# Replacements at an Antibody Interface on a PepSY Domain

A glutamate on a loop near the target's C-terminal end sets the terms at one edge of this site: it carries a negative charge, and a binder that reaches it needs something to offer in return. The target is a PepSY domain-containing protein from a Chloroflexota bacterium. The binder is an antibody Fv, made of a VH and a VL chain.

Everything below, structures and outcomes alike, comes from a structure prediction model; no assay has measured any of it.

Target sequence: MLTVDEARNVAEVFLQDKYYNSKIHFLNNRLITRNNAQIYELHGAMNMRSHGVFDRFIIDKAANKYLFRIEIDAKEGYVVNYELT

Starting design, VH and VL: VH: EVQLVESGGGLVQPGGSLRLSCAASGFNIRFYNMSWVRQAPGKGLEWVSLIRIVGNTYYADSVKGRFIISRDNSKNTLYLQMNSLRAEDTAVYYCARFKGDIGMDVWGQGTTVTVSS VL: DIQLTQSPSFLSASVGDRVTITCRASQGIDDDLAWYQQKPGKAPKLLIYGADKLESGVPSRFSGSGSGTEFKLTISSLQPEDFATYYCQQDDRGGKITFGQGTRLEIK

Folding the sequences together gives this model.
């Protein structure tokens, strides 16, 4: 079974692969049971920054901030589901 | 306690082969991007290879086609198969675990490979 | 490939000094930069990740800044245990990783 640190790392890598240049900040987590499977439900914030070439010309870097919820299978470590808001 | 321990280094002639191992404890390598980094005597750090969680592999141009990174998740062990070794491959070889996609937060103590006649 | 160039390559400083090491990338890398400390005969130790985030257990006198192509590592009040070689490192979005050439910090 994954530790919470392992689940966070899987989630971080997954989100960074999907969302270009994202910064991931975890806020909370819980272990839930669904259909006899244990799942880490992870919550956090994700910032997507502009491309670095012109980064010094961008004043409001918080414009692309999202909250995320992501579910990681606690046994096998695959992403079950995720949402951005 | 999270730990990485390299082994398999030694003296080998040019053109020879050597397989390095990196045993992990305190965490499961299956859930981390993993890397090999080398350092020639008196020189800086040089990235060698990366294996990602999903299994994709990447290599520095200097070793591509000669080195193969792999892992055995059942043994919690990372490997580097080094073929067609050259004198410039002489270095201390470190294995390292990534924190997300950026910084390597856990390193082994290294294993020394010497390629010499 | 992305090249990282550190400056200075060598720095002599006294205990208590404020020290700044610069890393310049040949292309924009946003904040995908890490800093490492390495002492002779030892493995590197992660200090800073994501350009400005302090790794757990690293003293607060270390800080990182920058984005894009120019990054700095600052030691606010140099301690005897800080004499070491420092490396910056980037993750090329294509899967290639590079290190700077290193900055050796010695006692003056």
């Amino acid at each position: 079974m994954l530790t919470v640190d392992e689940a966070r790392n899987v989630a971080e890598v997954f989100l960074q692969d999907k969302y270009y240049n994202s910064k991931i900040h975890f806020l909370n987590n819980r272990l839930i049971t669904r259909n006899n499977a244990q799942i880490y439900e992870l919550h956090g914030a994700m910032n997507m920054r502009s491309h670095g070439v012109f980064d010094r010309f961008i004043i409001d870097k918080a414009a692309n901030k999202y909250l995320f919820r992501i579910e990681i299978d606690a046994k096998e470590g695959y992403v079950v589901n995720y949402e951005l808001t | 306690e999270v730990q990485l321990v390299e082994s398999g280094g030694g003296l080998v002639q040019p053109g020879g082969s050597l397989r390095l191992s990196c045993a992990a404890s305190g965490f499961n390598i299956r859930f981390y991007n993993m890397s090999w980094v080398r350092q020639a005597p008196g020189k800086g750090l040089e990235w060698v290879s990366l294996i990602r969680i999903v299994g994709n592999t990447y290599y520095a141009d200097s070793v591509k086609g000669r080195f193969i990174i792999s892992r055995d998740n059942s043994k919690n062990t990372l490997y580097l198969q080094m073929n067609s070794l050259r004198a410039e491959d002489t270095a201390v070889y470190y294995c390292a675990r990534f924190k997300g996609d950026i910084g390597m937060d856990v390193w082994g103590q290294g294993t020394t490979v010497t390629v010499s006649s | 490939d992305i090249q990282l160039t550190q400056s200075p390559s060598f720095l002599s400083a006294s205990v208590g000094d404020r020290v700044t090491i610069t890393c310049r990338a040949s292309q924009g890398i946003d904040d995908d930069l890490a800093w490492y400390q390495q002492k002779p005969g030892k493995a590197p130790k992660l200090l800073i990740y994501g350009a400005d985030k302090l790794e757990s257990g690293v003293p607060s006198r270390f800080s990182g800044s920058g984005s894009g192509t120019e990054f700095k590592l600052t030691i606010s009040s140099l301690q005897p245990e800080d004499f070491a070689t420092y490396y910056c490192q980037q993750d090329d979005r294509g899967g290639k990783i590079t290190f700077g050439q290193g900055t050796r910090l010695e006692i003056k």

Numbering is sequential along each chain. The glutamate is target E76. In the starting design, VH R30 in the first heavy-chain loop (H1) forms a salt bridge with it. Beside R30, VH F31 lies against target L2, E6, V10, E76 and G77, and its backbone hydrogen-bonds to N9. VH Y32 rests on E6 and N9. From the second loop (H2), VH R52 pairs with D17 and VH I53 covers V13. In the third (H3), VH D101 touches Q16 but sits near D17, a like charge. The VL chain faces a more basic patch, where VL D31 pairs with K23 and R49. This starting design is the first current lead.

## 1. VH F31->W + VH R52->K + VH G100->L

Where VH F31->W + VH R52->K + VH G100->L is made, this binder's predicted affinity slips a long way, and the current lead stays. In the lead, F31 fills the patch around L2 and V10, R52 pairs with D17, and the backbone of G100 hydrogen-bonds to N9. The model finds no dependable placement for the new design, so its contacts cannot be read. Tryptophan is bulkier than phenylalanine and may crowd the patch, but with three replacements made together, none can be singled out.

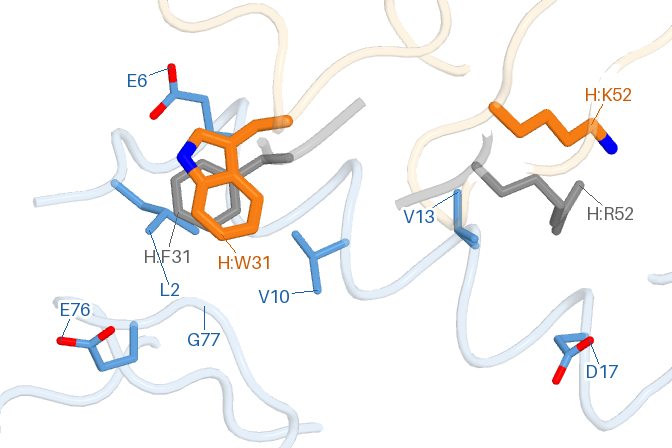
VH F31->W and R52->K near target L2, E6, V10, V13, D17, E76 and G77, with the old side chains gray, the new ones orange and the target's residues blue. Throughout, dashed lines are the polar contacts of just the one model drawn; the text counts only contacts that most of the models share.

## 2. VH Y32->I + VH F98->L + VL D31->Y

Once VH Y32->I + VH F98->L + VL D31->Y is made, the binder is expected to grip the target far more loosely than the current lead does, and it is set aside. Y32 lies on E6 and N9, F98 in H3 only grazes N9, and VL D31, in the first light-chain loop (L1), holds K23 and R49 by charge. Again the model commits to no binding pose. Tyrosine has no negative charge to offer K23 and R49, which probably costs something, though the share owed to each replacement remains unknown.

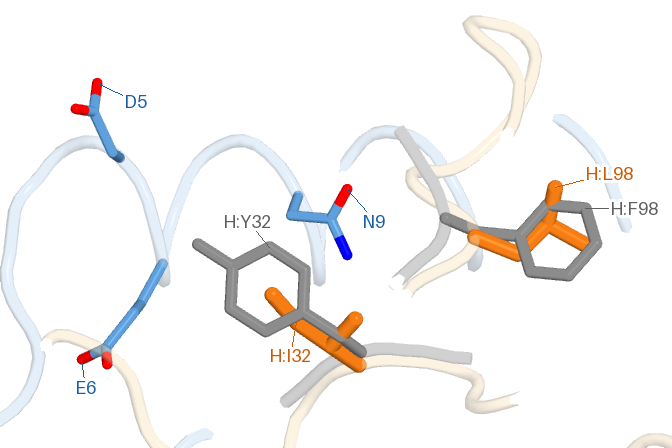
VH Y32->I and F98->L near target D5, E6 and N9, with the variant laid onto the earlier design's pose.

## 3. VH N28->D + VH F31->W + VH Y32->N

If VH N28->D + VH F31->W + VH Y32->N is applied to the binder, predicted binding goes down sharply, and the current lead is unchanged. All three positions lie in H1. The backbone of N28 hydrogen-bonds to E6, F31 covers L2 and V10, and Y32 adds its ring against E6 and N9. None of these contacts can be confirmed in the new design, whose modelled position is unreliable. Aspartate at position 28 would bring a negative charge towards the acidic E6, a likely source of strain, but the three effects are not separated.

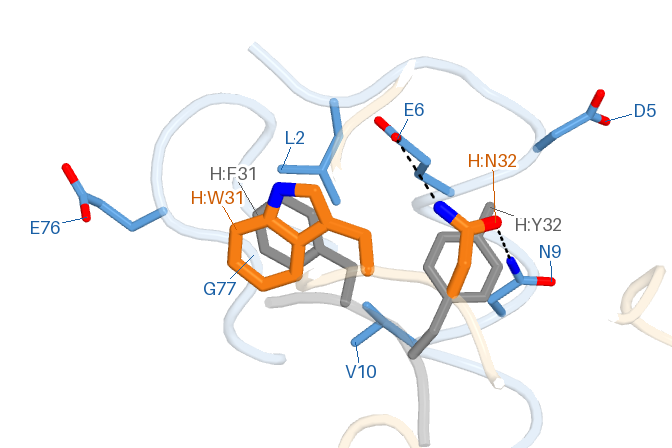
VH F31->W and Y32->N near target L2, D5, E6, N9, V10, E76 and G77.

## 4. VH F31->E + VL D31->H + VL K53->Y

Following VH F31->E + VL D31->H + VL K53->Y, predicted binding to the target is greatly reduced, and the replacements are not carried forward. F31 sits among L2, V10 and the acids E6 and E76; VL D31 pairs with K23 and R49; VL K53, in the second light-chain loop, has no lasting contact with the target. The model cannot place this design with confidence. Glutamate is charged where the target offers greasy side chains and two acids, so it looks a poor match for that patch, yet the other replacements may also contribute.

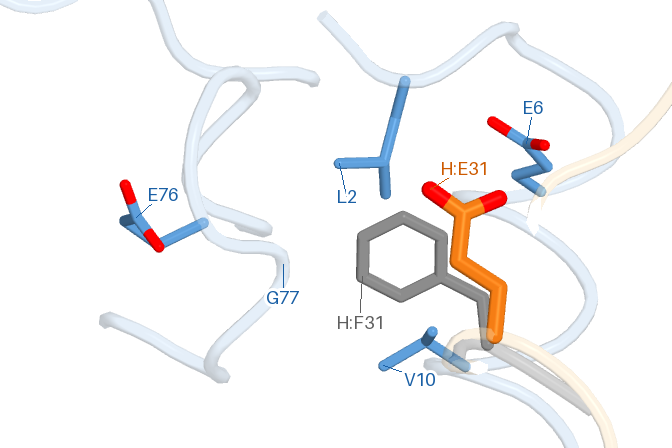
VH F31->E near target L2, E6, V10, E76 and G77, with the variant laid onto the earlier design's pose.

## 5. VH R30->H

With VH R30->H in place, the target is predicted to be engaged worse than by the current lead, which therefore stays. This is a single replacement, so the comparison is clean. R30 in H1 lies against E76, forms a salt bridge with it and hydrogen-bonds to its backbone. H30 keeps no steady contact with the target. Histidine is shorter than arginine and mostly uncharged at neutral pH, which probably makes it a weaker partner for glutamate.

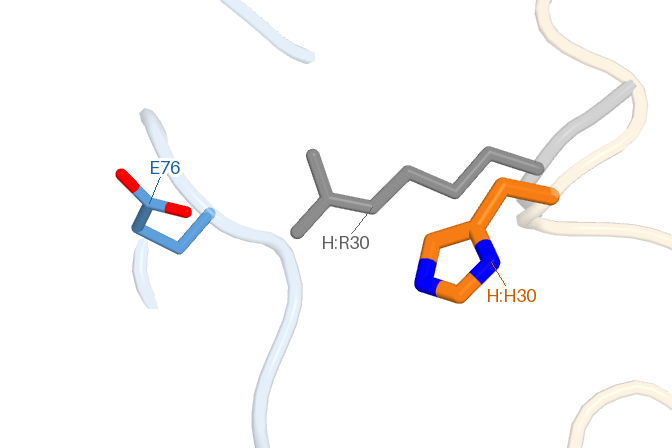
VH R30->H near target E76.

## 6. VH N28->L

Where VH N28->L is made, this binder's predicted affinity slips severely, and the current lead holds. N28 sits at the start of the H1 contact region, where its backbone hydrogen-bonds to E6. With leucine there, the model no longer gives a trustworthy pose. The likely difficulty is polarity: leucine puts a greasy side chain beside a charged glutamate.

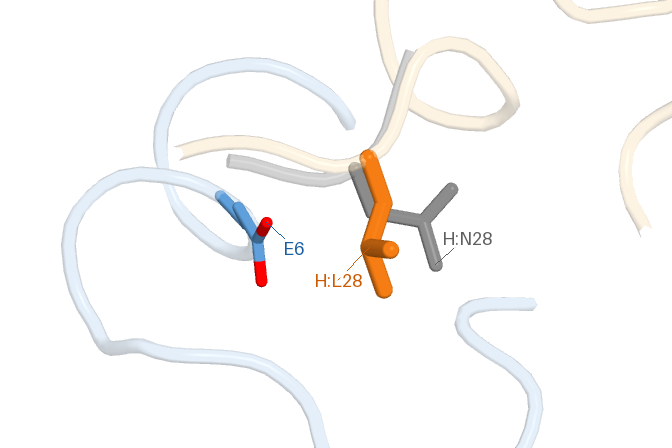
VH N28->L near target E6.

## 7. VH D101->Q

Once VH D101->Q is made, the binder is predicted to grip the target more tightly than the current lead does, and it becomes the new lead. D101 in H3 touches Q16 and hydrogen-bonds to it through its backbone, but its negative charge lies close to that of D17. Q101 keeps the backbone bond and the contact with Q16, rests on V13 as well, and uses its side chain to hydrogen-bond to D17 and to the backbone of V13. F31 loses its contact with G77. Removing a like charge while keeping a polar side chain probably accounts for the gain.

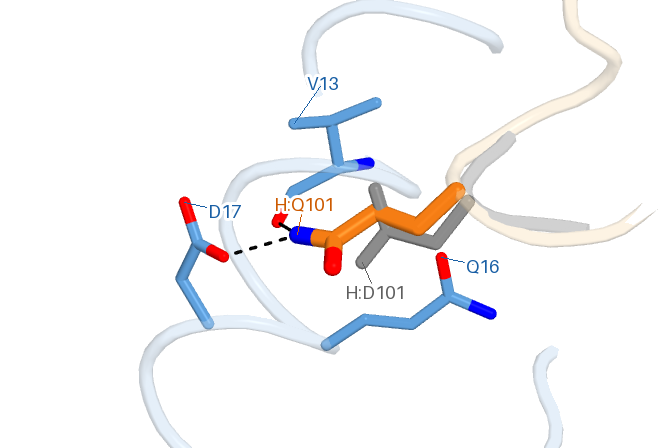
VH D101->Q near target V13, Q16 and D17.

## 8. VH I53->L + VH G100->L + VL D31->S

If VH I53->L + VH G100->L + VL D31->S is applied to the binder, predicted binding goes up, and all three replacements are carried forward. L53 covers V13 just as I53 does. At position 100, the backbone hydrogen bond to N9 gives way to a leucine side chain lying on E12, V13 and Q16. In VL, the salt bridge from D31 to K23 is lost, and S31 only brushes that lysine.

Elsewhere, VH Y32 gains a hydrogen bond to D5, VH K99 a salt bridge with D5, and Q101 a hydrogen bond to E12, while Q101 no longer rests on Q16. The larger greasy surface at position 100 may help, but the three replacements are not tested apart.

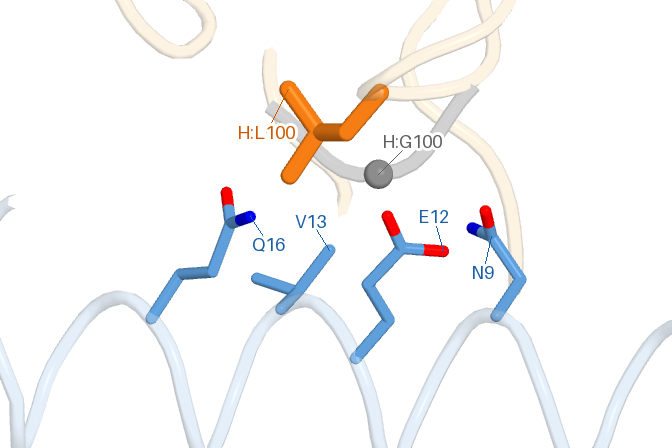
VH G100->L near target N9, E12, V13 and Q16.

## 9. VH N28->S

Following VH N28->S, predicted binding to the target is reduced, and the current lead keeps N28. In this lead, N28 hydrogen-bonds to E6 through both its backbone and its side chain. S28 keeps only the backbone bond. Serine is polar but smaller than asparagine, so a shorter reach towards E6 may explain the loss.

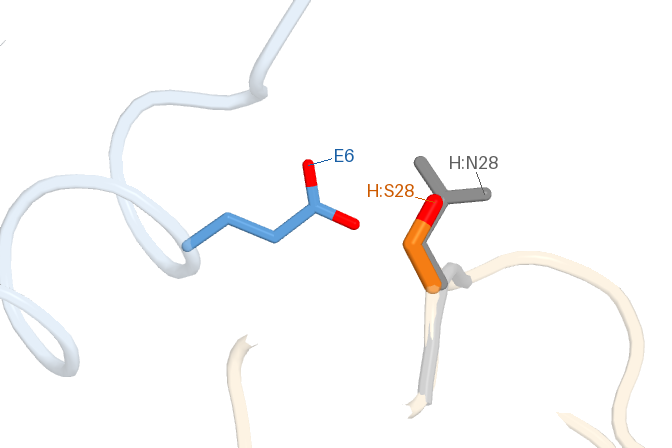
VH N28->S near target E6.

## 10. VH K99->L

With VH K99->L in place, the target is predicted to be engaged far worse than by the current lead, and the replacement is dropped. K99 in H3 forms a salt bridge with D5. Leucine cannot, and the model finds no settled pose for the design. Losing a positive charge opposite an aspartate is the probable cause.

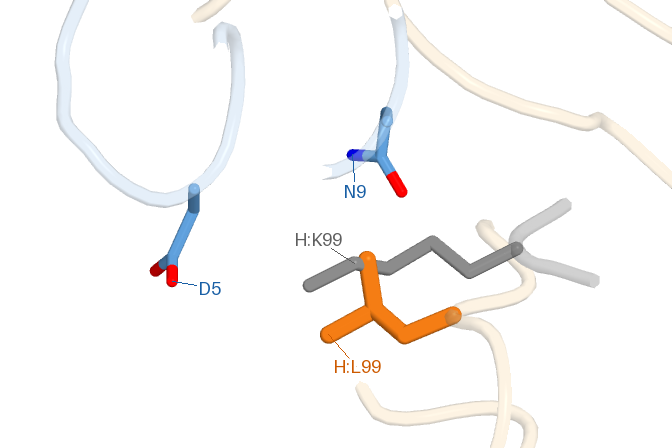
VH K99->L near target D5 and N9.

## 11. VH F31->W + VH Y32->Q + VH L100->A

Where VH F31->W + VH Y32->Q + VH L100->A is made, this binder's predicted affinity slips heavily, and the current lead remains. F31 covers the patch from L2 to G77, Y32 hydrogen-bonds to D5 and to the backbone of E6 while resting on E6 and N9, and L100 lies on E12, V13 and Q16. No reliable pose replaces these contacts. Alanine offers much less surface than leucine and glutamine lacks tyrosine's ring, so lost packing is a plausible reason, shared in unknown proportions.

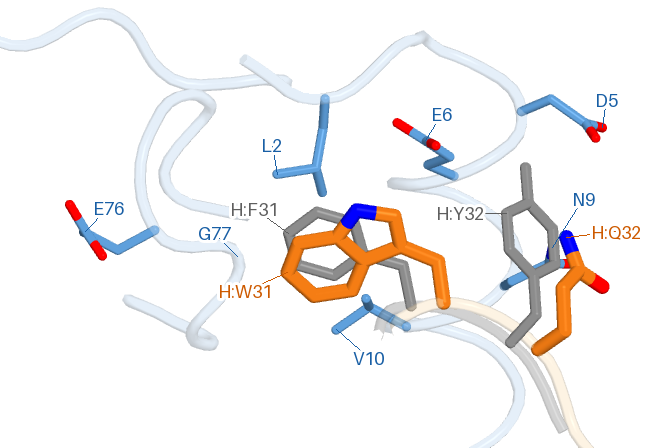
VH F31->W and Y32->Q near target L2, D5, E6, N9, V10, E76 and G77.

## 12. VH F31->L

Once VH F31->L is made, the binder is expected to grip the target much more loosely than the current lead does, and F31 stays. Here the replacement stands alone and the pose is readable. L31 still touches L2, E6 and V10 and keeps the backbone hydrogen bond to N9, but it loses E76 and G77. N28 now lies against E6 and Q101 against Q16, without making up the difference. Leucine is smaller than phenylalanine and has no aromatic ring, which probably leaves the patch less well covered.

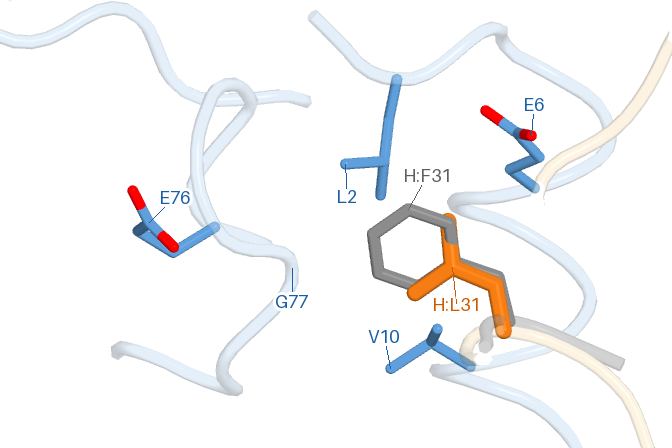
VH F31->L near target L2, E6, V10, E76 and G77.

## 13. VH N33->D

If VH N33->D is applied to the binder, predicted binding goes down by a large margin, and the current lead is kept. N33, at the end of H1, makes only light contact with N9 and V13, and D33 does the same. The one listed change is that L100 loses V13, which seems small beside the outcome. An added negative charge facing a largely acidic helical surface may be the larger cost.

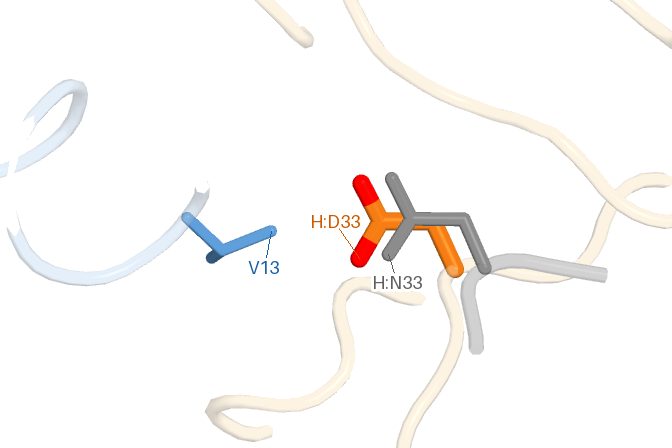
VH N33->D near target V13.

## 14. VH M104->F

Following VH M104->F, predicted binding to the target is enhanced, and F104 joins the current lead. Position 104 lies in H3, yet neither methionine nor phenylalanine has a steady contact with the target. The contacts therefore do not explain the gain.

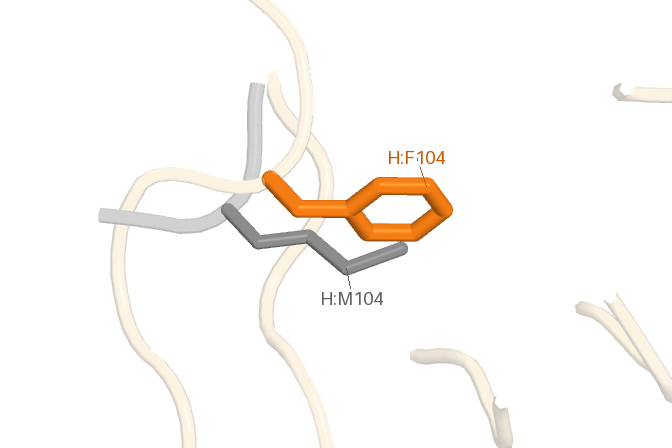
VH M104->F, with no target residue close enough to be drawn.

## 15. VH N28->S + VL S31->D + VL D91->H

With VH N28->S + VL S31->D + VL D91->H in place, the target is predicted to be engaged better than by the current lead, and this design takes over. S28 gives up the side-chain hydrogen bond to E6 and keeps the backbone one. VL D31 regains salt bridges with K23 and R49, a natural match of opposite charges that may drive the gain. VL position 91, in the third light-chain loop, has no steady contact before or after.

In H3, Q101 settles on Q16 while L100 lets go of E12 and V13. Since N28->S alone is predicted to weaken an earlier lead, the benefit more likely comes from its companions, but the two VL replacements are not separated.

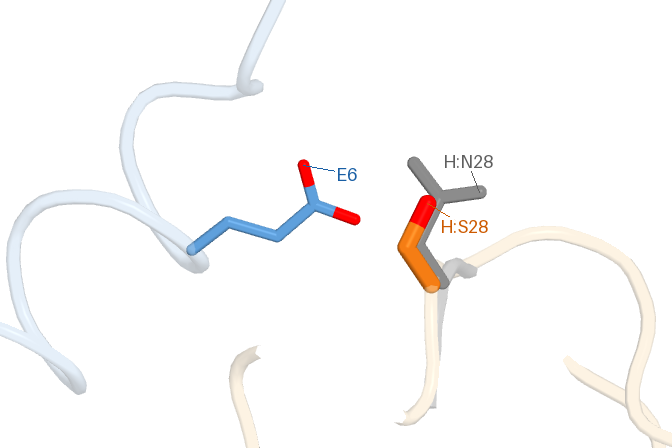
VH N28->S near target E6.

## The final design

The last design is the overall best, and it is predicted to bind far better than the starting design. It carries S28, L53, L100, Q101 and F104 in VH and H91 in VL; VL D31 is back to its original identity.

Final design, VH and VL: VH: EVQLVESGGGLVQPGGSLRLSCAASGFSIRFYNMSWVRQAPGKGLEWVSLIRLVGNTYYADSVKGRFIISRDNSKNTLYLQMNSLRAEDTAVYYCARFKLQIGFDVWGQGTTVTVSS VL: DIQLTQSPSFLSASVGDRVTITCRASQGIDDDLAWYQQKPGKAPKLLIYGADKLESGVPSRFSGSGSGTEFKLTISSLQPEDFATYYCQQHDRGGKITFGQGTRLEIK

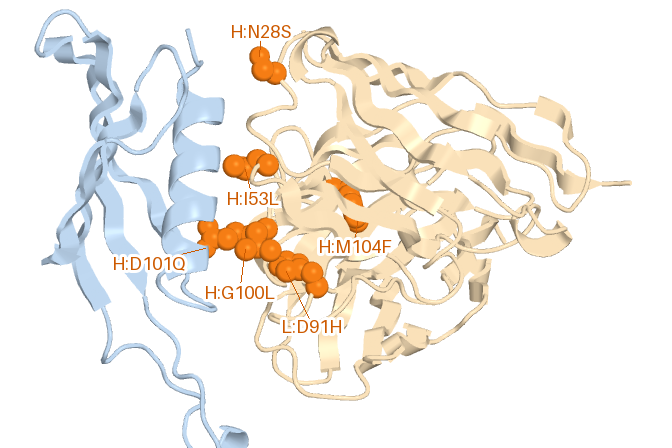
The whole final complex, with the target pale blue, the binder pale orange and the side chains that differ from the start shown as orange spheres.

## What this target wants from a binder

The predictions favor an aromatic side chain at VH 31, set against L2, V10 and G77. Phenylalanine is the best choice seen: leucine alone costs a great deal, while tryptophan and glutamate appear only in weakened combinations. Y32 also looks worth keeping, though its replacements are never tested alone.

Around this centre, the target's acids call for positive charge. R30 answers E76 and K99 answers D5, and both lose ground when replaced singly. R52 answers D17, but its one replacement, lysine, comes in a group. At VH 28, a polar residue is favored over leucine; asparagine beats serine when tested alone, though serine is tolerated in the final combination.

In H3, neutral, polar glutamine at 101 is favored over aspartate. Leucine at 100 appears in both weaker and stronger combinations, so its value is promising but unsettled. Either isoleucine or leucine at 53 can cover V13. Phenylalanine at 104 is favored for reasons the contacts do not show.

The VL side reverses the charge rule: K23 and R49 suit acids, and the final model places D30, D31 and D32 there. Even so, serine at VL 31 also features in an improved combination, so the aspartate is helpful rather than proven essential.

What the predictions advise against is new negative charge on the VH surface facing the acidic helices, as N33->D suggests, and greasy side chains where a polar or positive one meets an acid.